Reading an antibody interface with ZapA

The starting design is an antibody Fv modelled against a largely helical face of the cell division protein ZapA from Candidatus Kinetoplastibacterium. Any effect on binding described here, like every structure, is computed rather than measured.

Target: MKQIDVSILGRDYSLVCSESEKDNLISAVSYVNDLASQIQEKSKSYTNERVAVMVALQIAGELMGTKISDKSSIIEGVSIGEIREKIDSISLRIESILKK

Starting design: VH: EVQLVESGGGLVQPGGSLRLSCAASGFTLSKYSMSWVRQAPGKGLEWVATIYSGIDKTYYLDSVKGRFTISRDSSKNTLYLQMNSLRAEDTAVYYCAPLGLSSENYWGQGTLVTVSS VL: DIQMTQSPSSLSASVGDRVTITCKASQNINTRLAWYQQKPGKAPKTLIYLAKFLATGVPSRFSGSGSGTDFTLTISSLQPEDFATYFCLQALRAPYTFGQGTKVEIK

Co-folded model of the target and the binder:
Amino acid sequence: MKQIDVSILGRDYSLVCSESEKDNLISAVSYVNDLASQIQEKSKSYTNERVAVMVALQIAGELMGTKISDKSSIIEGVSIGEIREKIDSISLRIESILKK
Amino acid sequence: EVQLVESGGGLVQPGGSLRLSCAASGFTLSKYSMSWVRQAPGKGLEWVATIYSGIDKTYYLDSVKGRFTISRDSSKNTLYLQMNSLRAEDTAVYYCAPLGLSSENYWGQGTLVTVSS
Amino acid sequence: DIQMTQSPSSLSASVGDRVTITCKASQNINTRLAWYQQKPGKAPKTLIYLAKFLATGVPSRFSGSGSGTDFTLTISSLQPEDFATYFCLQALRAPYTFGQGTKVEIK
């Protein structure tokens, strides 16, 4: 087993993996760090906690095939833009029954 | 405005050395994983080396391992590539860039390295 | 190592045509793919990141799609300024690898 020391959002972690998984782990950490930096550049007022949540949601969205919006409340695994698009579509046809 | 300016290229004989610099402005270079990418005349793009943000790791193209060293100086917001034991095959324009994730165009104009007798 | 194969290696098209360039990875790279445009004598320019998102300032006629191993760059209506060479990049892990490039000529 190999120990890899990394820094993420200003905190240090010691991660453990097999020798064969080391390069994949380094790539995963670098991806997390690069995403965090991009989010911080776009939203300089975000706390590190909020940045970490946004990184987690971005990665979870990629696993589920969903884009995460950074301008709206985040719904677990679903972007606010997708919800609006579905509401608008239903409003034009079936939700016309509701008559707003 | 974001800028990357590569410098330090030139003409050098086989076996010689050069140090390339990549000065960044408009963003904090040390917050990103940074790479050197080269392009031989008339050829495609080739990744050379990467230094990661937050990890004490560097990776190199196999053909440059042991000859090239990537580093950075956070106080100068500058990336470096020390190139030793240069060969004719290293002749290329060298660019620095944060590959793969940037929504911004972070590419400079490059610096030419020519290795010839 | 992950190999990236672009098709075609070159193409000619008229202004207004829909142009499609493909890139295939030898292994699953999820959405960790970028597209770059390079005009003769110039540095590369970022077009697409994470397979489908347009970089800042890139016209909406460009689009990217795909995940896993098969990826596509599309220009919906080719313009004279789109004459360039296009490269894909796998950005999953080192060693990072580019496709060999696709030269687009306008005729």

Numbering runs sequentially along each chain, not by an antibody convention. Heavy-chain CDR-H1 lies along target Asp34 to Glu41, while CDR-H2 covers target Ile26 and Ser30 and meets a strand at Ser7. CDR-H3 and the light chain flank target Tyr31, and the light chain extends to target Glu62 and Lys67. Each candidate is made from the best design so far, called the baseline, and compared with it.

What happens with heavy-chain Gly100 to Leu and light-chain Leu50 to Met? The glycine, in CDR-H3, has no steady contact, and Leu50, in CDR-L2, rests on target Tyr31. Predicted binding is greatly improved, making this the baseline. Leu100 brushes target Ser30, Tyr31 and Asp34, and Met50 adds Glu62. Heavy-chain Thr28 and Tyr32 gain hydrogen bonds, although light-chain Arg32 loses its salt bridge. Added bulk and methionine's flexible reach may seat the antibody better.

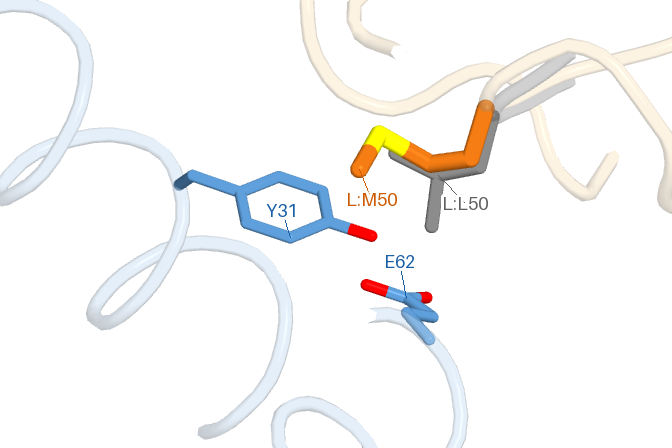
Light-chain Leu50 to Met near target Tyr31 and Glu62, with the old binder laid onto the new pose (old side chain gray, new orange, target blue). Each close-up shows one of several predicted models, with close polar atoms joined by dashes; only those that persist from model to model count as bonds in the text.

How do heavy-chain Lys57 to Leu and Ser102 to Asn fare? Lys57, in CDR-H2, lies on target Ile26 near the positive Lys22, while Ser102 makes no steady contact. The candidate ranks better, and both substitutions are kept. Leu57 still covers Ile26 and Asn102 remains free, so relief of charge repulsion is the likeliest explanation.

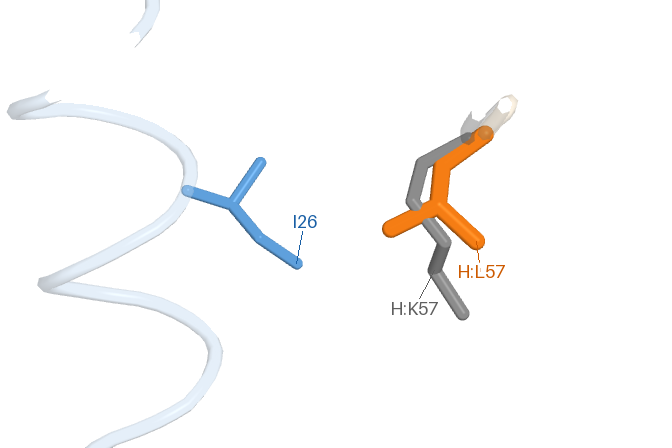
Heavy-chain Lys57 to Leu beside target Ile26.

What follows from heavy-chain Tyr32 to Phe and light-chain Lys52 to Ser? Tyr32 lies along target Asp34, Ser37, Gln38 and Glu41, hydrogen bonding to the last two, and Lys52 bonds to the target's Gly65 backbone. Predicted binding is essentially unchanged, so the baseline stays. Phe32 preserves the packing, but all those bonds disappear, suggesting that the ring matters more than they do.

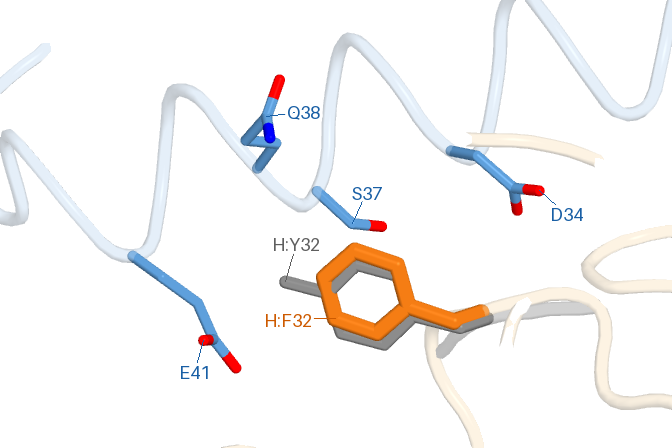
Heavy-chain Tyr32 to Phe with target Asp34, Ser37, Gln38 and Glu41.

Where do light-chain Tyr49 to Asn and Tyr96 to Arg lead? Framework Tyr49 grazes target Gln58 and Glu62, and Tyr96, in CDR-L3, hydrogen bonds to target Ser27. The pair scores far below the baseline and is dropped. Asn49 loses contact, Arg96 only skims target Ser30, and the pose shifts, breaking the salt bridge from heavy-chain Glu104 to target Lys42. Either the lost ring at 49 or the new charge at 96 could unsettle the fit.

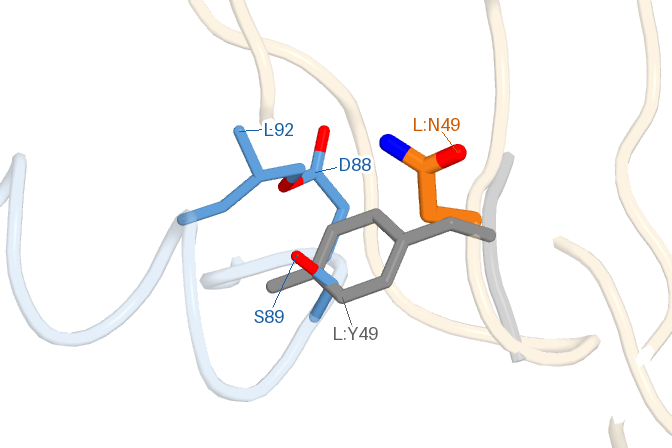
Light-chain Tyr49 to Asn with target Asp88, Ser89 and Leu92, the old binder laid onto the new pose.

What about heavy-chain Tyr52 to Phe and Ser103 to Ala? Tyr52 covers target Ile26 and Ser30, while Ser103 hydrogen bonds to target Gln38. Predicted binding is reduced, and neither is kept. Phe52 holds the same contacts, but Ala103 cannot make the bond, and heavy-chain Tyr32 loses its bonds too. The serine hydroxyl may help organize the area around Gln38.

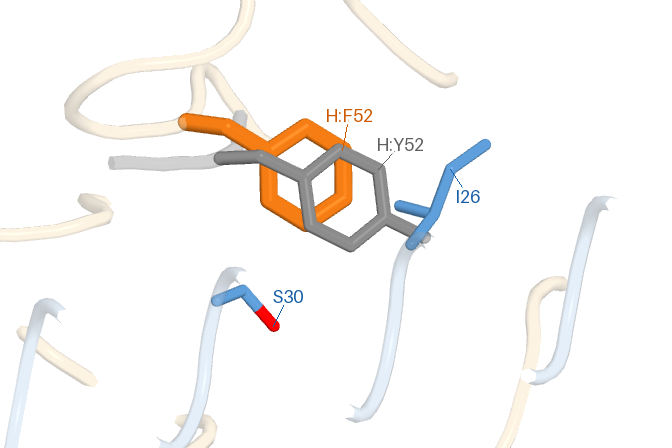
Heavy-chain Tyr52 to Phe against target Ile26 and Ser30.

How do heavy-chain Leu100 to Val and light-chain Arg93 to Lys compare? Leu100 lightly touches target Ser30, Tyr31 and Asp34, and Arg93 lies on target Asp23 and Asn24, bonding to the latter. The candidate ranks level with the baseline, which stands. Val100 settles against Ser30 and Tyr31, while Lys93 keeps the packing without the bond. Both preserve side-chain character, and their small effects may cancel.

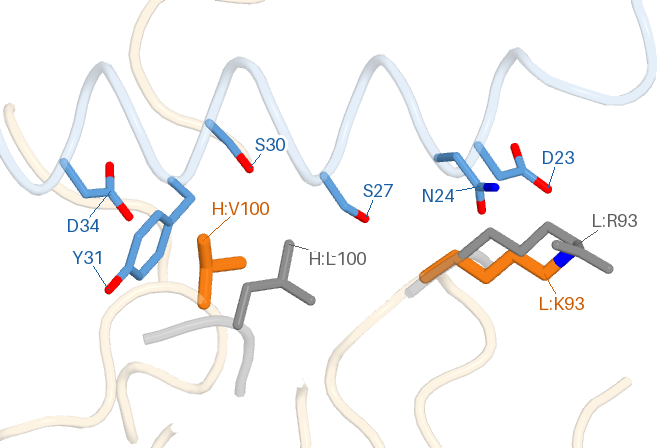
Light-chain Arg93 to Lys and heavy-chain Leu100 to Val, with target Asp23, Asn24, Ser30 and Tyr31.

What do heavy-chain Glu104 to Ser and light-chain Tyr96 to Ser do? Glu104 pairs with target Lys42, and Tyr96 bonds to target Ser27. This candidate ranks worse and is set aside. Ser104 just reaches target Gln38, and Ser96 has no steady partner. Losing the salt bridge is a plausible cost, as is losing bulk at 96.

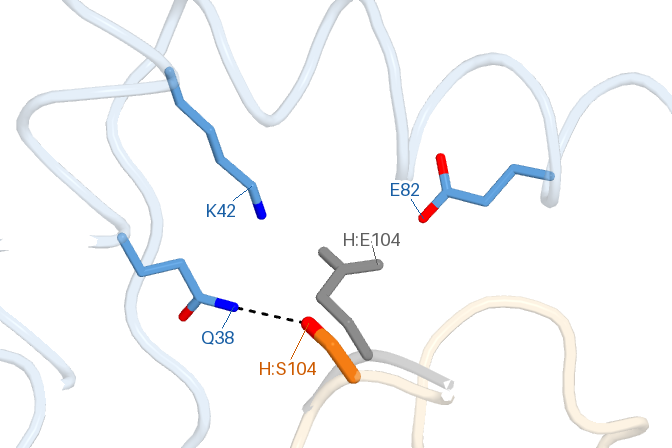
Heavy-chain Glu104 to Ser near target Gln38 and Lys42.

And heavy-chain Ile55 to Ser with light-chain Tyr96 to Ile? Ile55, in CDR-H2, sits against target Val6, Ile26 and Val29, and Tyr96 has its bond to target Ser27. Predicted binding is improved, and the baseline takes both substitutions. Ser55 touches the target only lightly and Ile96 has no steady contact, so the Tyr96 bond appears dispensable. Heavy-chain Tyr52 and Leu100 now reach Ser27, and the heavy-chain Ser53 backbone switches its bond from target Asn33 to Ser30. Smaller side chains may let these neighbors settle closer.

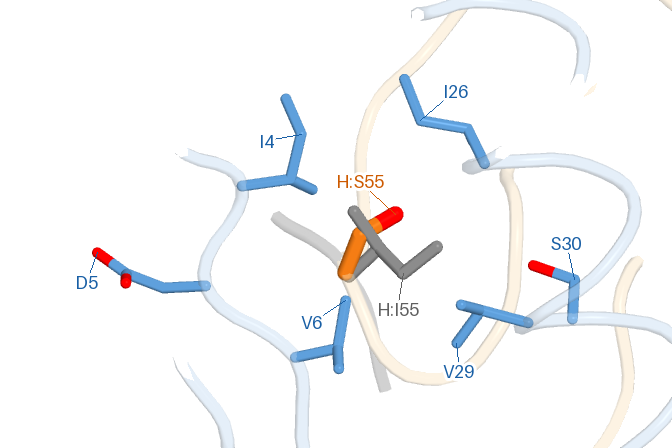
Heavy-chain Ile55 to Ser among target Asp5, Val6, Ile26 and Val29.

What comes of heavy-chain Tyr52 to Arg and light-chain Phe53 to Val? Tyr52 spans target Ile26, Ser27 and Ser30, while Phe53, in CDR-L2, lies across target Glu62, Gly65, Thr66 and Lys67. The result is far below the baseline and is discarded. No reliable binding arrangement emerges, so contacts cannot explain it, though removing two well-packed rings could.

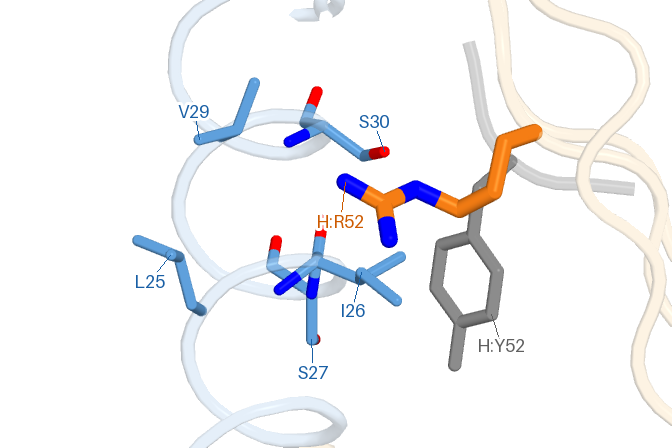
Heavy-chain Tyr52 to Arg near target Ile26, Ser27 and Ser30, laid onto the earlier design's pose.

How does heavy-chain Gly54 to Lys work with light-chain Phe53 to Tyr? Gly54 bonds backbone to backbone with target Ser7, and Phe53 covers the target's Gly65 to Lys67 loop. Predicted binding is sharply reduced, leaving the baseline in place. The pose is too uncertain to read. Lysine may not fit where glycine hugs the strand, but the added hydroxyl could also contribute.

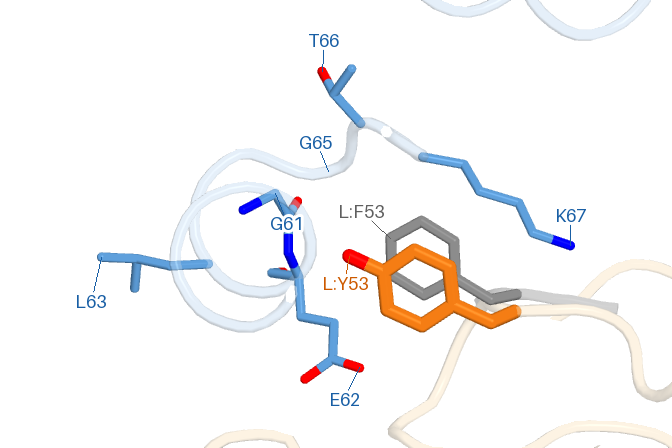
Light-chain Phe53 to Tyr near target Glu62, Gly65, Thr66 and Lys67, laid onto the earlier design's pose.

What is the effect of light-chain Lys52 to Trp and Phe53 to Ser? Lys52 touches target Gly65, next to Phe53 on the same target loop. The candidate scores below the baseline and is not kept. Trp52 reaches Gly65 and Thr66, but Ser53 loses contact. A ring at 52 apparently does not replace one at 53.

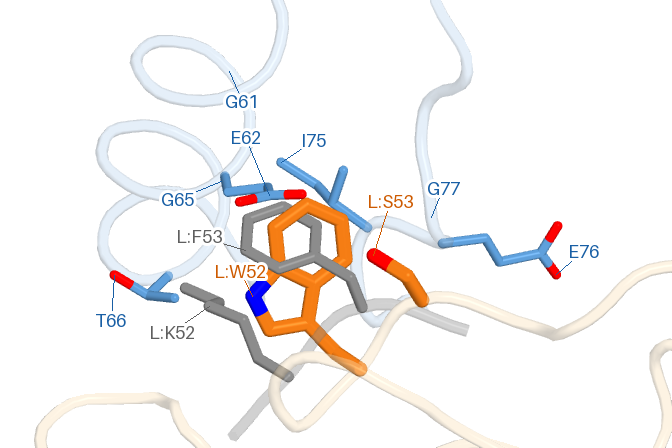
Light-chain Lys52 to Trp and Phe53 to Ser near target Glu62, Gly65 and Thr66.

Where do heavy-chain Ser55 to Gly and light-chain Leu54 to Lys rank? Ser55 skims target Asp5, Val6 and Ile26, and Leu54 grazes target Lys67. They rank far worse and are dropped. Neither new residue holds a contact, and the heavy-chain Ser53 backbone bond to target Ser30 disappears. Glycine may loosen CDR-H2, or the new lysine may be repelled by Lys67.

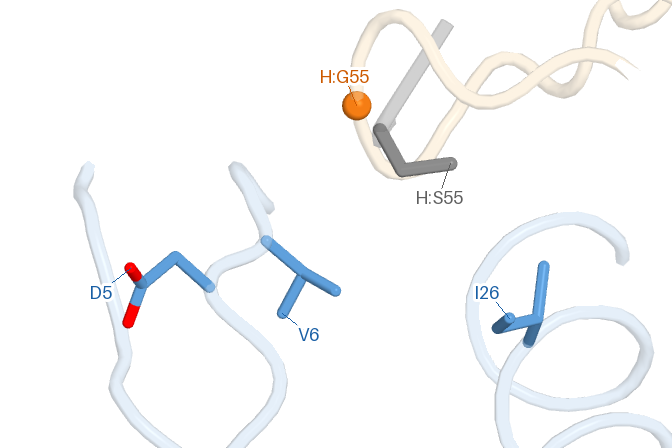
Heavy-chain Ser55 to Gly near target Asp5, Val6 and Ile26.

What happens with heavy-chain Leu101 to Pro and light-chain Met50 to Leu? Leu101 nestles against target Asp34, Leu35 and Gln38, and Met50 meets target Glu62. Predicted binding is reduced, so the baseline holds. Leu50 still meets Glu62, but Pro101 contacts target Tyr31 instead. Heavy-chain Asn102 gains a bond to Glu62, while heavy-chain Tyr52 and Leu100 leave target Ser27. Proline probably reshapes CDR-H3.

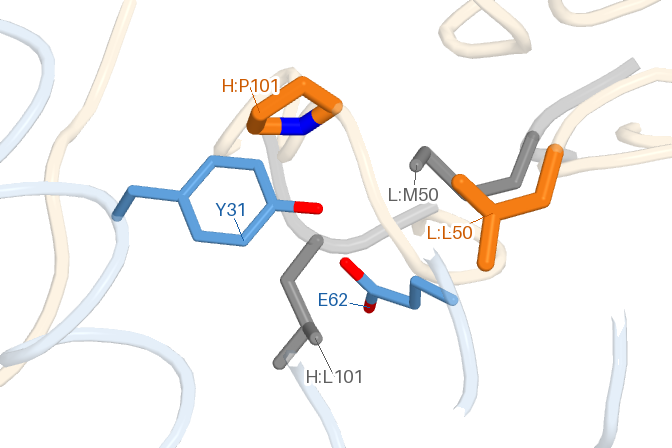
Heavy-chain Leu101 to Pro and light-chain Met50 to Leu with target Tyr31 and Glu62, the old binder laid onto the new pose.

How do heavy-chain Ser53 to Tyr and Leu101 to Gln fare? Ser53 hydrogen bonds to target Ser30, Asn33 and Asp34, and Leu101 lies against target Asp34, Leu35 and Gln38. The pair scores far below the baseline and is left behind. No dependable pose is found. Tyrosine may crowd the serine's polar niche, and glutamine may suit Leu35 poorly.

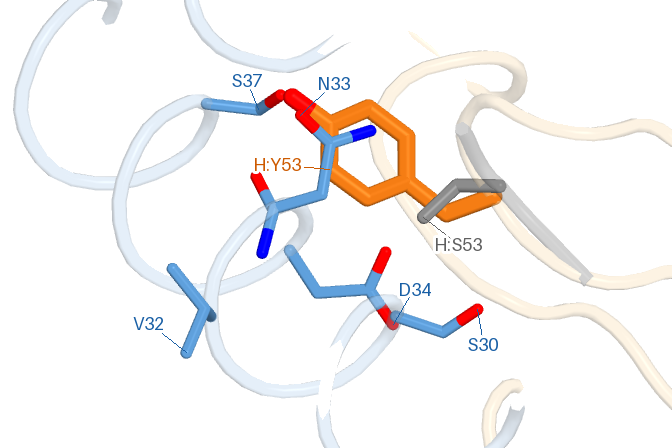
Heavy-chain Ser53 to Tyr near target Ser30, Asn33 and Asp34, laid onto the earlier design's pose.

What about heavy-chain Thr28 to Ile and light-chain Phe53 to Ser? Thr28 bonds to target Glu41 through backbone and side chain, and Phe53 covers target Glu62 and the nearby loop. Predicted binding falls steeply, and the baseline remains. Ile28 only grazes Glu41 and Ser53 makes no steady contact. Releasing both edges of the interface may loosen the middle, where heavy-chain Tyr59 leaves target Ile26.

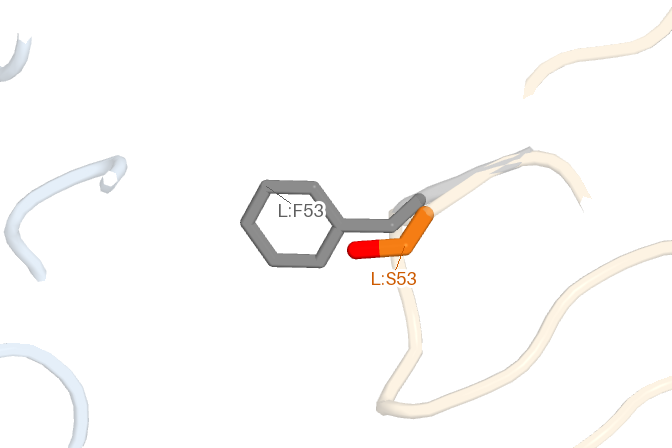
Light-chain Phe53 to Ser, with the old binder laid onto the new pose and no target residue close enough to draw.

What results from heavy-chain Tyr52 to Arg with light-chain Phe53 to Tyr? The original rings rest on target Ile26, Ser27 and Ser30 and on the target's Gly65 loop, respectively. This candidate ranks far worse and is not adopted. Again there is no trustworthy pose. Both candidates with Arg52 end this way, suggesting that charge suits the Ile26 patch poorly, but so do both with Tyr53, and neither substitution is tested alone.

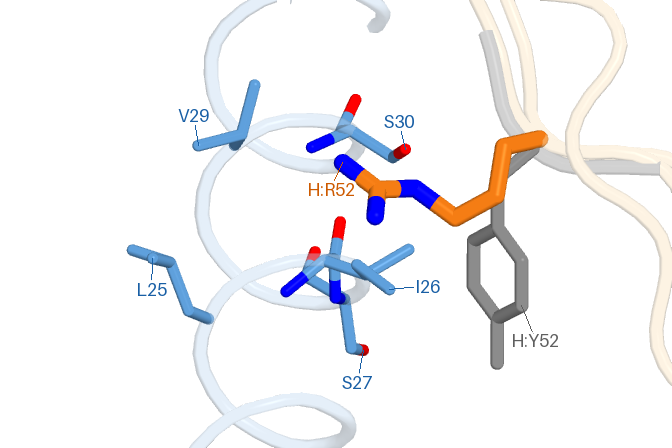
Heavy-chain Tyr52 to Arg beside target Ile26, Ser27 and Ser30, laid onto the earlier design's pose.

The best design overall carries heavy-chain Ile55 to Ser, Lys57 to Leu, Gly100 to Leu and Ser102 to Asn, plus light-chain Leu50 to Met and Tyr96 to Ile. Its predicted binding is far better than the start's, and its interface is modelled with confidence.

Final design: VH: EVQLVESGGGLVQPGGSLRLSCAASGFTLSKYSMSWVRQAPGKGLEWVATIYSGSDLTYYLDSVKGRFTISRDSSKNTLYLQMNSLRAEDTAVYYCAPLLLNSENYWGQGTLVTVSS VL: DIQMTQSPSSLSASVGDRVTITCKASQNINTRLAWYQQKPGKAPKTLIYMAKFLATGVPSRFSGSGSGTDFTLTISSLQPEDFATYFCLQALRAPITFGQGTKVEIK

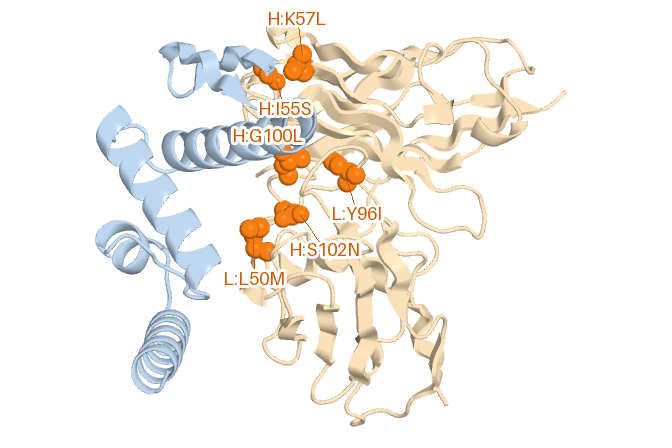
The whole final complex, with the target pale blue, the binder pale orange and side chains that differ from the start as orange spheres.

Substitutions come in pairs, so single-position lessons are inferences. Along the target helix from Ile26 to Lys42, the predictions favor heavy-chain rings at 32 and 52, aliphatic side chains at 57, 100 and 101, and small residues at 53 to 55, especially Ser-Gly-Ser. They also favor polar heavy-chain partners: Thr28 for target Glu41, Ser103 for Gln38 and Glu104 for Lys42. On the light chain, they favor Phe53 on the target's Gly65 to Lys67 loop, Met50 beside Glu62, and isoleucine at 96. They count against positive charge near target Ile26, Lys22 or Lys67, bulk at heavy-chain 53 or 54, proline at heavy-chain 101, and any of the tested replacements for light-chain Phe53.